The binder covered a mostly helical face of an HPt domain-containing protein from Erysipelotrichales, where exposed hydrophobic side chains lay beside a group of basic ones. The design was a 65-residue minibinder. Its structures and binding outcomes all came from computational prediction, and none was measured.

Target sequence: MMNVKECYEMFGGNYEEIMRLLMTEARVIKYLLKFRKDTCMQELTKALKEERYEDAFRYAHTLKGVSTNLMMERLVVSSCELTEALRHNETDVEDLYNNVKEDYDLIIEAIRCLEEE

Starting binder sequence: MDYKKFFEVAKKLPVDSSLYSRLVSIAESEGFSREEREELLEIAERLPIDNSDLIEFLKLVQSPV

In silico complex, binder last:
């Protein structure tokens, strides 16, 4: 059975900092559930598939902002790298996208394990 | 806490007039009680998780008095 600290360890986040900011695990869980319901990752994927690179940049930048707010430090790094590539009009970004998806999927899996309590 | 900075961040938050008035009231008091911090955190929960002022607001709420 997974607790909030184990979730943050699994996906490479800063548990100590998010707890300092939010004070309770219950509030951290509320934010994690909001993250799972957010559609930004789906829209990023769709924008890249449809070669809508300006939209992809905005979604990658939004994902970086969300991950920063929630202390999801691995996703902050990968989403930042994709954001910067898209800012500079690079379109051969499949490897950078795959890094984002890997980090995102870790977070979603950790939240799924947390909810099965 | 830097209450001037708190007001400057609070003005940018997408909150309705009643929530803004409550933020001002708390900022005008001296020192945040634990109950007032909890209330500020509940207000923060109403913000979009992608809001660019969210992390600075949270840091101000948790700043030493």
């Amino acid at each position: 059975m997974m607790n909030v600290k184990e979730c943050y360890e699994m996906f490479g986040g800063n548990y100590e900092e998010i707890m300092r900011l939010l004070m309770t695990e219950a509030r951290v869980i509320k934010y994690l559930l909001k993250f799972r319901k957010d559609t930004c990752m789906q829209e990023l994927t769709k924008a890249l598939k449809e070669e809508r690179y300006e939209d992809a940049f905005r979604y990658a930048h939004t994902l970086k902002g969300v991950s920063t707010n929630l202390m999801m430090e691995r996703l902050v790094v990968s989403s930042c790298e994709l954001t910067e590539a898209l800012r500079h009009n690079e379109t051969d970004v499949e490897d950078l996208y795959n890094n984002v998806k890997e980090d995102y999927d870790l977070i979603i899996e950790a939240i799924r394990c947390l909810e099965e309590e | 806490m830097d209450y001037k900075k708190f007001f400057e961040v609070a003005k940018k938050l997408p909150v309705d007039s009643s929530l803004y008035s409550r933020l001002v009231s708390i900022a005008e008091s001296e020192g945040f009680s634990r109950e007032e911090r909890e209330e500020l955190l509940e207000i923060a929960e109403r913000l979009p998780i992608d809001n660019s002022d969210l992390i600075e607001f949270l840091k101000l709420v948790q700043s030493p008095v």

In the starting model, binder helix 3 lay along the target's Met23, Arg27 and Tyr31, with Glu38 forming a salt bridge to target Arg27, and Glu45 to target Arg27 and Lys30. In the following binder loop, Ile49 nestled among the target's Tyr31, Lys34, Phe35, Asp38 and Val66. Binder helix 4 covered the target's Leu21, Leu22, Asn69 and Met71. Every substitution was made in the binder, and each mutant was built from and compared with the incumbent, the best design up to that point.

## Mutant 1: helix 3

The substitution p.Arg34Tyr was predicted to diminish binding, and the starting design remained the incumbent. Neither arginine nor tyrosine held a lasting target contact here. Elsewhere, binder Gln62 stopped resting against target Leu21, so the cost may have been indirect.

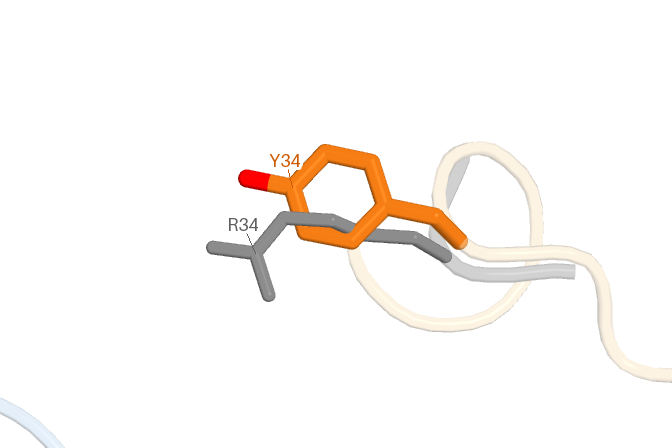
Binder p.Arg34Tyr, with the old binder overlaid on the new pose, the old side chain gray and the new one orange; target residues, blue in close-ups, are too distant to appear. Here and below, any dashes link polar atoms that lie close in one sampled model; some don't hold up in repeat predictions, and the text doesn't count them.

## Mutant 2: helix 3 and the following loop

Together, p.Glu42Asp and p.Leu47Val were expected to enhance affinity, and both were carried forward. Glu42 had made no persistent contact, whereas the shorter Asp42 formed a salt bridge with target Arg27. Binder Glu38 gave up its own bridge to that arginine and settled against target Met23. Position 47 stayed clear of the target. A better-placed carboxylate was a plausible explanation, although neither substitution was tested alone.

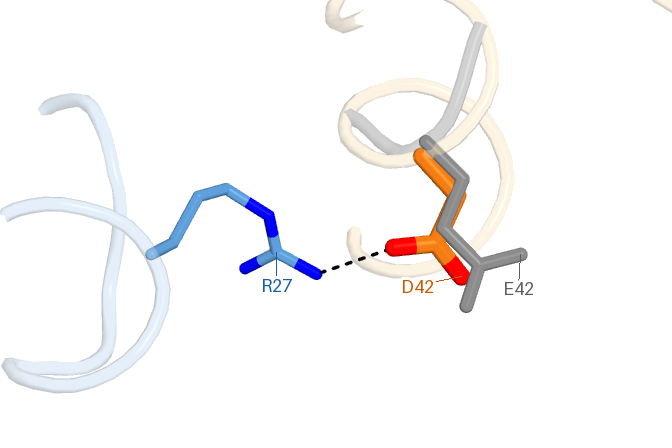
Binder p.Glu42Asp beside target Arg27.

## Mutant 3: helix 3

Combining p.Glu38Leu with p.Ala44Arg was predicted to diminish binding sharply, and the pair was discarded. No reliable pose emerged. In the incumbent, Glu38 had touched target Met23 and Ala44 had made a backbone hydrogen bond with target Tyr31. Leucine removed a polar group near target Arg27, while arginine added bulk and positive charge near a basic surface; either could have been responsible.

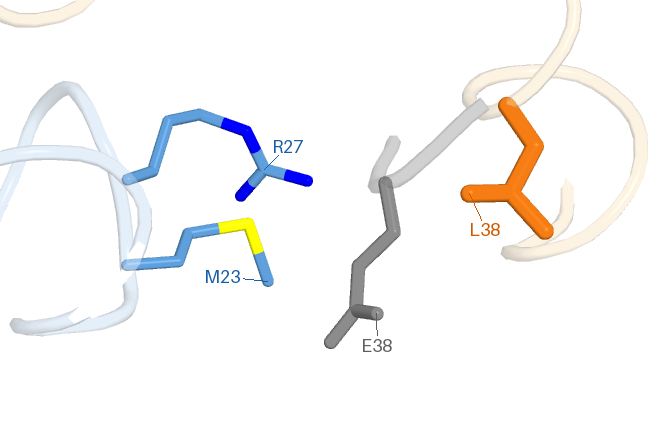
Binder p.Glu38Leu overlaid on the incumbent's pose, with target Met23 and Arg27.

## Mutant 4: the loop after helix 3

A large drop in affinity was expected from p.Ile49Gly, which was not kept. Ile49 had filled the space among target Tyr31, Lys34, Phe35 and Val66, with a backbone hydrogen bond to target Asn69. With glycine, the binder could not be placed with confidence. Removing the side chain probably emptied a hydrophobic pocket and loosened the loop.

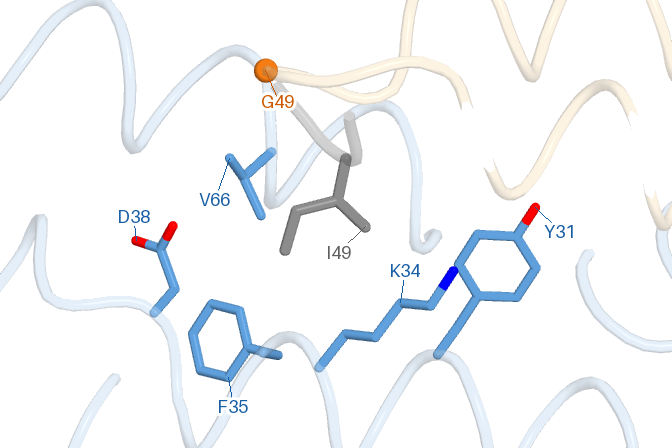
Binder p.Ile49Gly overlaid on the incumbent's pose, among target Tyr31, Lys34, Phe35, Asp38 and Val66.

## Mutant 5: helix 4

The pair p.Ile55Leu and p.Leu58Phe was predicted to boost binding, making this mutant the incumbent. Leu55 kept isoleucine's contacts with target Asn69 and Met71 and added Thr68. Phe58 still covered target Leu21 and Leu22 but also reached Tyr31. Binder Glu38 gained a backbone hydrogen bond with target Arg27. Both new side chains seemed to fit the surface more fully, though their contributions were not separated.

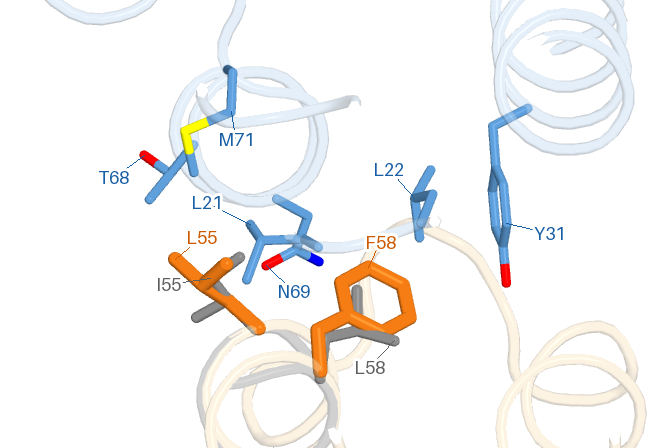
Binder p.Ile55Leu and p.Leu58Phe against target Leu21, Leu22, Tyr31, Thr68, Asn69 and Met71.

## Mutant 6: helix 4

With p.Phe58Met, predicted binding was essentially unchanged, and Phe58 stayed. Methionine retained the contacts with target Leu21 and Leu22 but lost the one with Tyr31. This suggested that a long, flexible hydrophobic side chain could serve here and that the aromatic contact was dispensable.

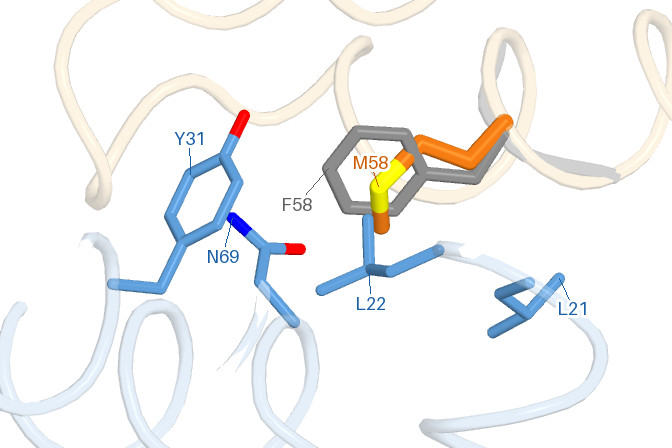
Binder p.Phe58Met near target Leu21, Leu22, Tyr31 and Asn69.

## Mutant 7: helices 3 and 4

Introducing p.Asp42Tyr and p.Gln62Tyr was expected to reduce affinity greatly, so the incumbent stood. The model gave no dependable arrangement of the complex. Asp42 had paired with target Arg27, and Gln62 had hydrogen-bonded to the backbone of target Leu21 while touching Leu21 and Met23. Tyrosine could not supply the first residue's charge and may have been too bulky to replace the second.

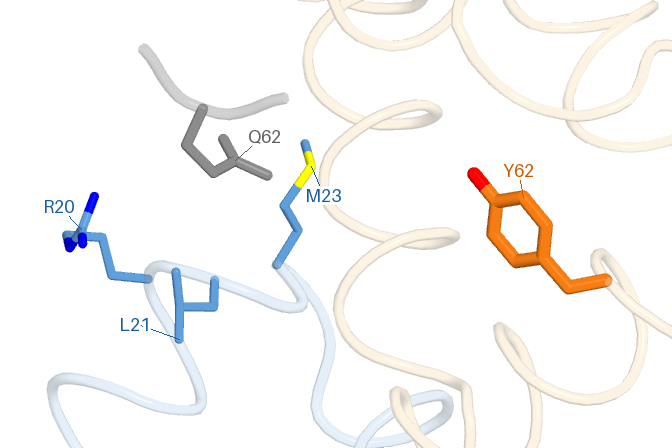
Binder p.Gln62Tyr overlaid on the incumbent's pose, with target Arg20, Leu21 and Met23.

## Mutant 8: helices 3 and 4

The mutant carrying p.Asp42Leu and p.Phe58Thr was predicted to bind far more weakly and was dropped. Its pose was uncertain. Leucine could not maintain the salt bridge with target Arg27, and small, polar threonine was unlikely to cover target Leu21, Leu22 and Tyr31 as phenylalanine had. The loss could not be assigned to either one.

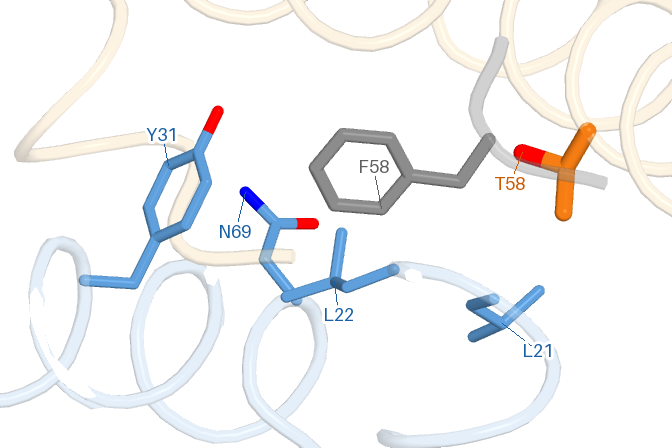
Binder p.Phe58Thr overlaid on the incumbent's pose, near target Leu21, Leu22, Tyr31 and Asn69.

## Mutant 9: helices 3 and 4

For p.Leu41Trp with p.Phe58Leu, the prediction was greatly diminished binding, and neither was retained. Trp41 met the same target residues as leucine had: Leu22, Met23 and Arg27. Leu58 lost target Tyr31, but so had the tolerated Met58. Binder Arg34, Arg37 and Glu38 all lost touch with target Met23, even as Glu38 regained its salt bridge to Arg27. The large indole may have displaced that end of helix 3.

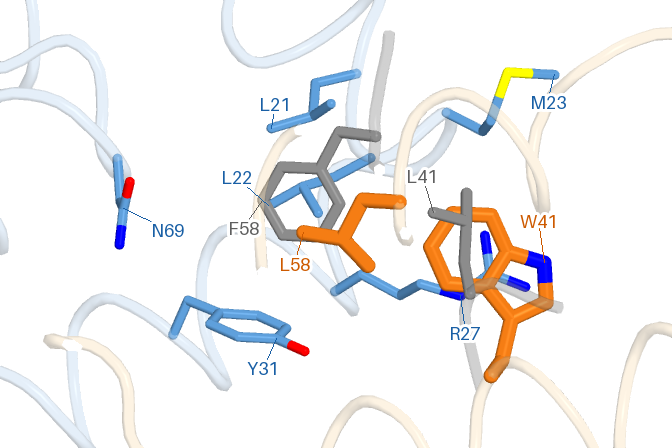
Binder p.Leu41Trp and p.Phe58Leu with target Leu21, Leu22, Met23, Arg27, Tyr31 and Asn69.

## Mutant 10: helix 3 and the following loop

Pairing p.Leu41Tyr with p.Ile49Leu was expected to reduce affinity, leaving the incumbent in place. Tyr41 kept leucine's contacts and added a hydrogen bond to the backbone of target Leu21, while Leu49 no longer reached target Phe35. Binder Arg34 and Glu38 again left target Met23, and Glu38 lost its backbone hydrogen bond with Arg27. New contacts elsewhere, including binder Gln62 with target Arg20, apparently did not compensate.

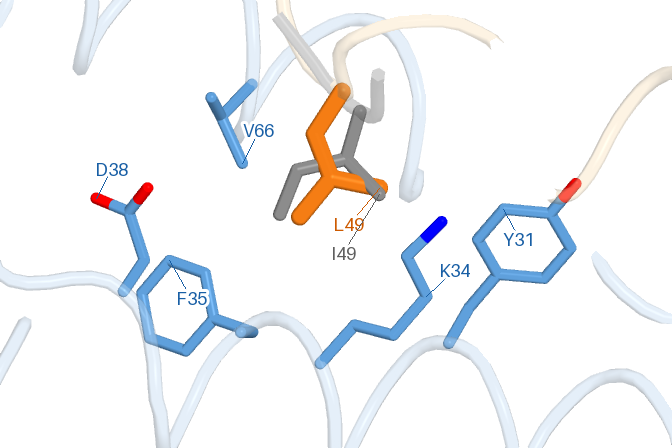
Binder p.Ile49Leu among target Tyr31, Lys34, Phe35, Asp38 and Val66.

## Mutant 11: helix 3 and the following loop

Predicted binding fell steeply with p.Leu41Met and p.Asn51Val, and both were set aside. Met41 preserved leucine's contacts. Asn51 had made a backbone hydrogen bond with target Asn69, whereas Val51 lay against target Tyr31 and Lys34. Binder Glu45 also lost its backbone hydrogen bond with target Lys34, though it gained a hydrogen bond to Tyr31. These shifts suggested a rearranged loop, without excluding a cost from methionine.

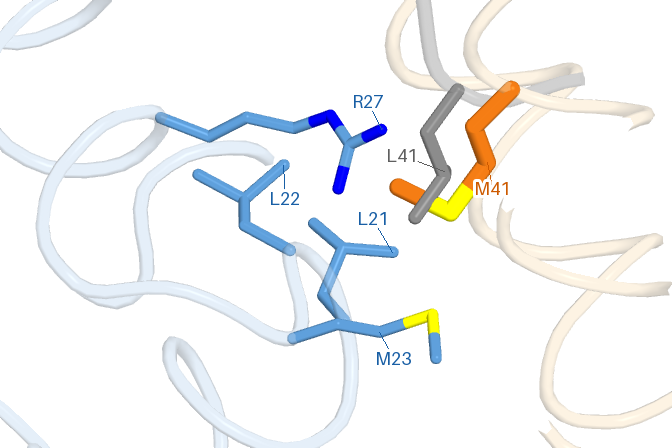
Binder p.Leu41Met beside target Leu21, Leu22, Met23 and Arg27.

## Mutant 12: helix 4

On its own, p.Leu54Phe was predicted to diminish binding severely and was not adopted. Leucine had only grazed target Tyr31 and Asn69, and phenylalanine pressed against both. However, binder Leu55 lost target Met71, Arg37 lost target Met23, and Glu38 lost its backbone hydrogen bond with target Arg27. The ring may have acted as a wedge, gaining local contact at the expense of the wider fit.

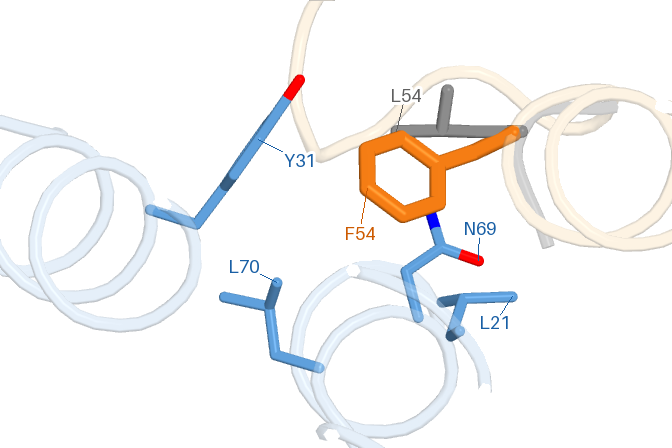
Binder p.Leu54Phe near target Leu21, Tyr31, Asn69 and Leu70.

## Mutant 13: the loop and helix 4

Much lower affinity was expected when p.Asp50Asn accompanied p.Phe58Thr, so the incumbent was kept. No trustworthy pose was found. Asp50 had rested against target Thr62, and asparagine offered a similar shape without the charge. Because Thr58 had also appeared in mutant 8, poor coverage of target Leu21 and Leu22 was the likelier cause, though it was never isolated.

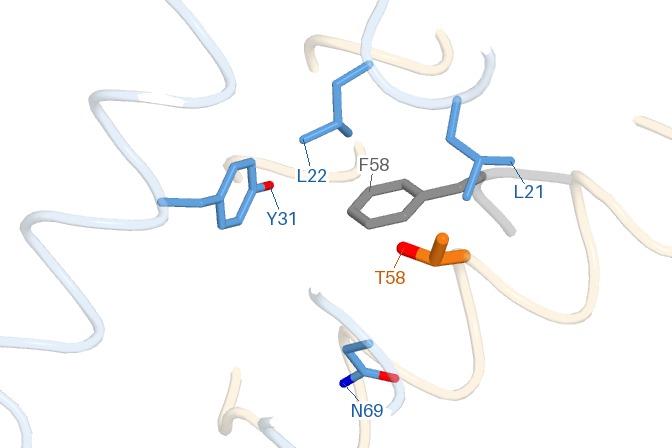
Binder p.Phe58Thr overlaid on the incumbent's pose, beside target Leu21, Leu22, Tyr31 and Asn69.

## Mutant 14: helix 3

The substitutions p.Glu38Asn and p.Ala44Gly left expected affinity about level and were not carried forward. Asn38 kept glutamate's contact with target Met23 and its backbone hydrogen bond with Arg27, adding another hydrogen bond to that arginine. Gly44 preserved alanine's backbone hydrogen bond with target Tyr31. Apparently neither the charge at 38 nor the methyl group at 44 was essential.

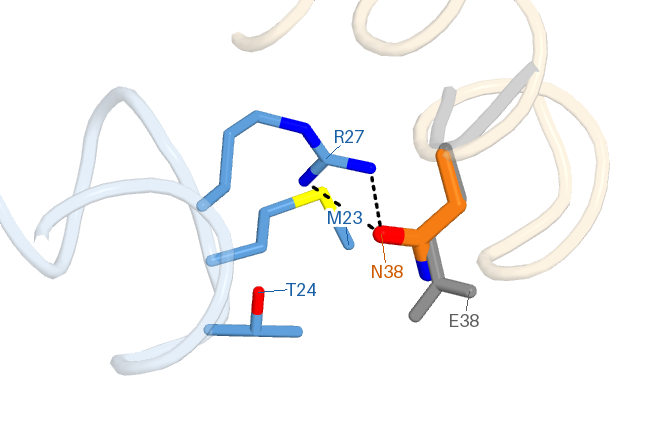
Binder p.Glu38Asn with target Met23, Thr24 and Arg27.

## Mutant 15: the loop before helix 3

The single substitution p.Glu30Gly was predicted to boost binding, and this mutant became the incumbent. Neither residue made a sustained target contact, so the interface did not explain the gain. Glycine may have eased the turn leading into helix 3.

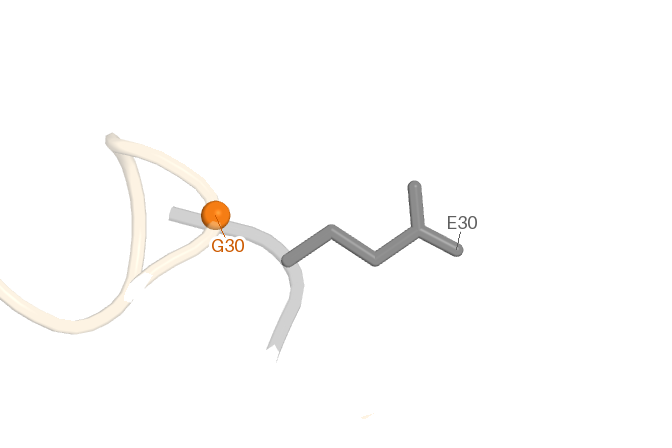
Binder p.Glu30Gly, with no target residue near enough to be drawn.

## Mutant 16: helix 2

With p.Leu19Ser, affinity was expected to fall drastically, and leucine was retained. Leu19 had no consistent target contact, yet the serine mutant lacked a credible pose. No lost contact accounted for this; a small polar residue may have weakened the binder's own hydrophobic packing.

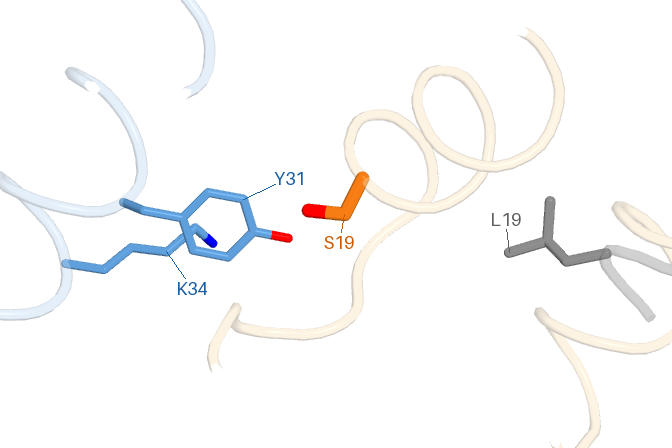
Binder p.Leu19Ser overlaid on the incumbent's pose, with target Tyr31 and Lys34.

## Mutant 17: helices 3 and 4

Jointly, p.Leu41Glu and p.Leu55Tyr were predicted to diminish binding heavily and were rejected. The complex could not be modelled reliably. Glutamate put a charge where Leu41 had met target Leu22, Met23 and Arg27, and tyrosine added bulk where Leu55 had fitted against target Thr68, Asn69 and Met71. Either mismatch might have sufficed.

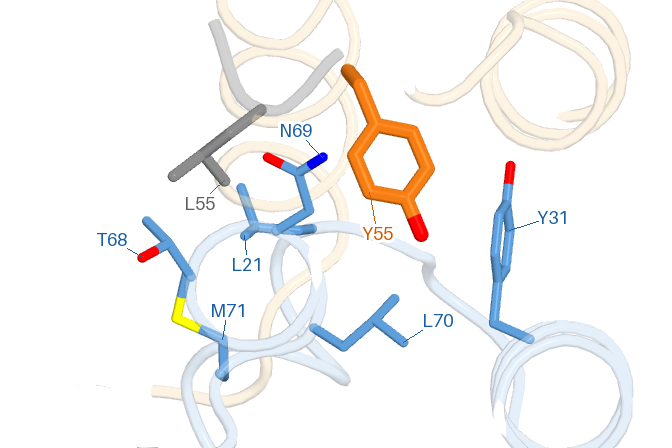
Binder p.Leu55Tyr overlaid on the incumbent's pose, near target Leu21, Tyr31, Thr68, Asn69, Leu70 and Met71.

## Mutant 18: helix 3

The substitution p.Glu38Trp was expected to reduce affinity substantially, and Glu38 stayed. Glutamate had touched target Met23 and made a backbone hydrogen bond with Arg27, but tryptophan yielded no convincing pose. Alongside the leucine and asparagine mutants, this suggested that the position suited a polar side chain of modest size.

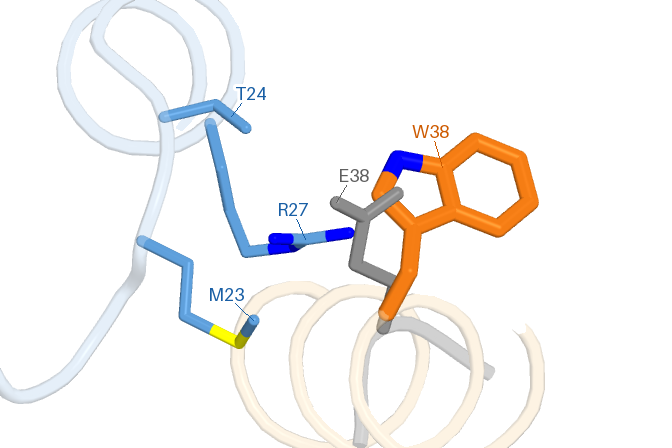
Binder p.Glu38Trp overlaid on the incumbent's pose, with target Met23, Thr24 and Arg27.

## The resulting design

The best design was mutant 15, which carried p.Glu30Gly, p.Glu42Asp, p.Leu47Val, p.Ile55Leu and p.Leu58Phe. It was predicted to bind far better than the starting design, and its interface was modelled with confidence.

Final binder sequence: MDYKKFFEVAKKLPVDSSLYSRLVSIAESGGFSREEREELLDIAERVPIDNSDLLEFFKLVQSPV

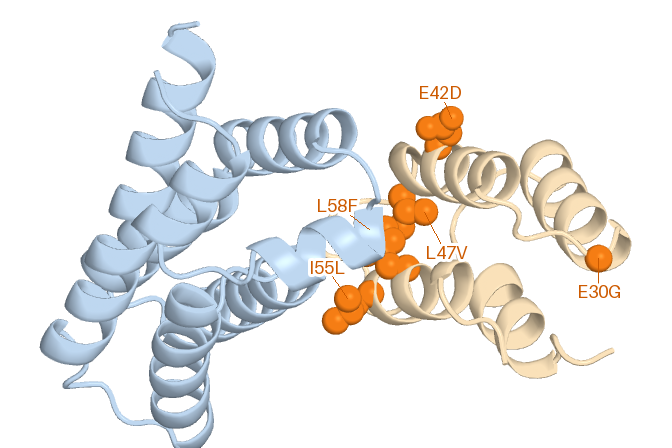
The final complex, with the target pale blue, the binder pale orange and the side chains that differ from the start as orange spheres.

## What the target wanted from a binder

The predictions favored hydrophobic side chains sized to their sites. Binder Ile49 filled the pocket formed by target Tyr31, Lys34, Phe35 and Val66, and Leu55 met target Thr68, Asn69 and Met71. Phenylalanine or methionine at 58 covered target Leu21 and Leu22. Leu41 lay against target Leu22, Met23 and Arg27, and every mutant replacing it fared worse, although each carried a second substitution.

Around these, the models favored acidic residues facing the basic patch: binder Asp42 toward target Arg27, and Glu45 toward Arg27 and Lys30. Position 38 accepted glutamate or asparagine. Binder Asn51 and Gln62 provided hydrogen bonds with target Asn69 and the Leu21 backbone, respectively. Away from the interface, Gly30 and Leu19 were preferred.

The clearest things to avoid were tryptophan at 38, phenylalanine at 54, glycine at 49 and serine at 19, with tyrosine at 34 less costly. Paired substitutions also cautioned against threonine at 58, aromatic residues at 41 and removing the acid at 42. Added local contact did not improve predicted binding when it came with losses across the rest of the interface.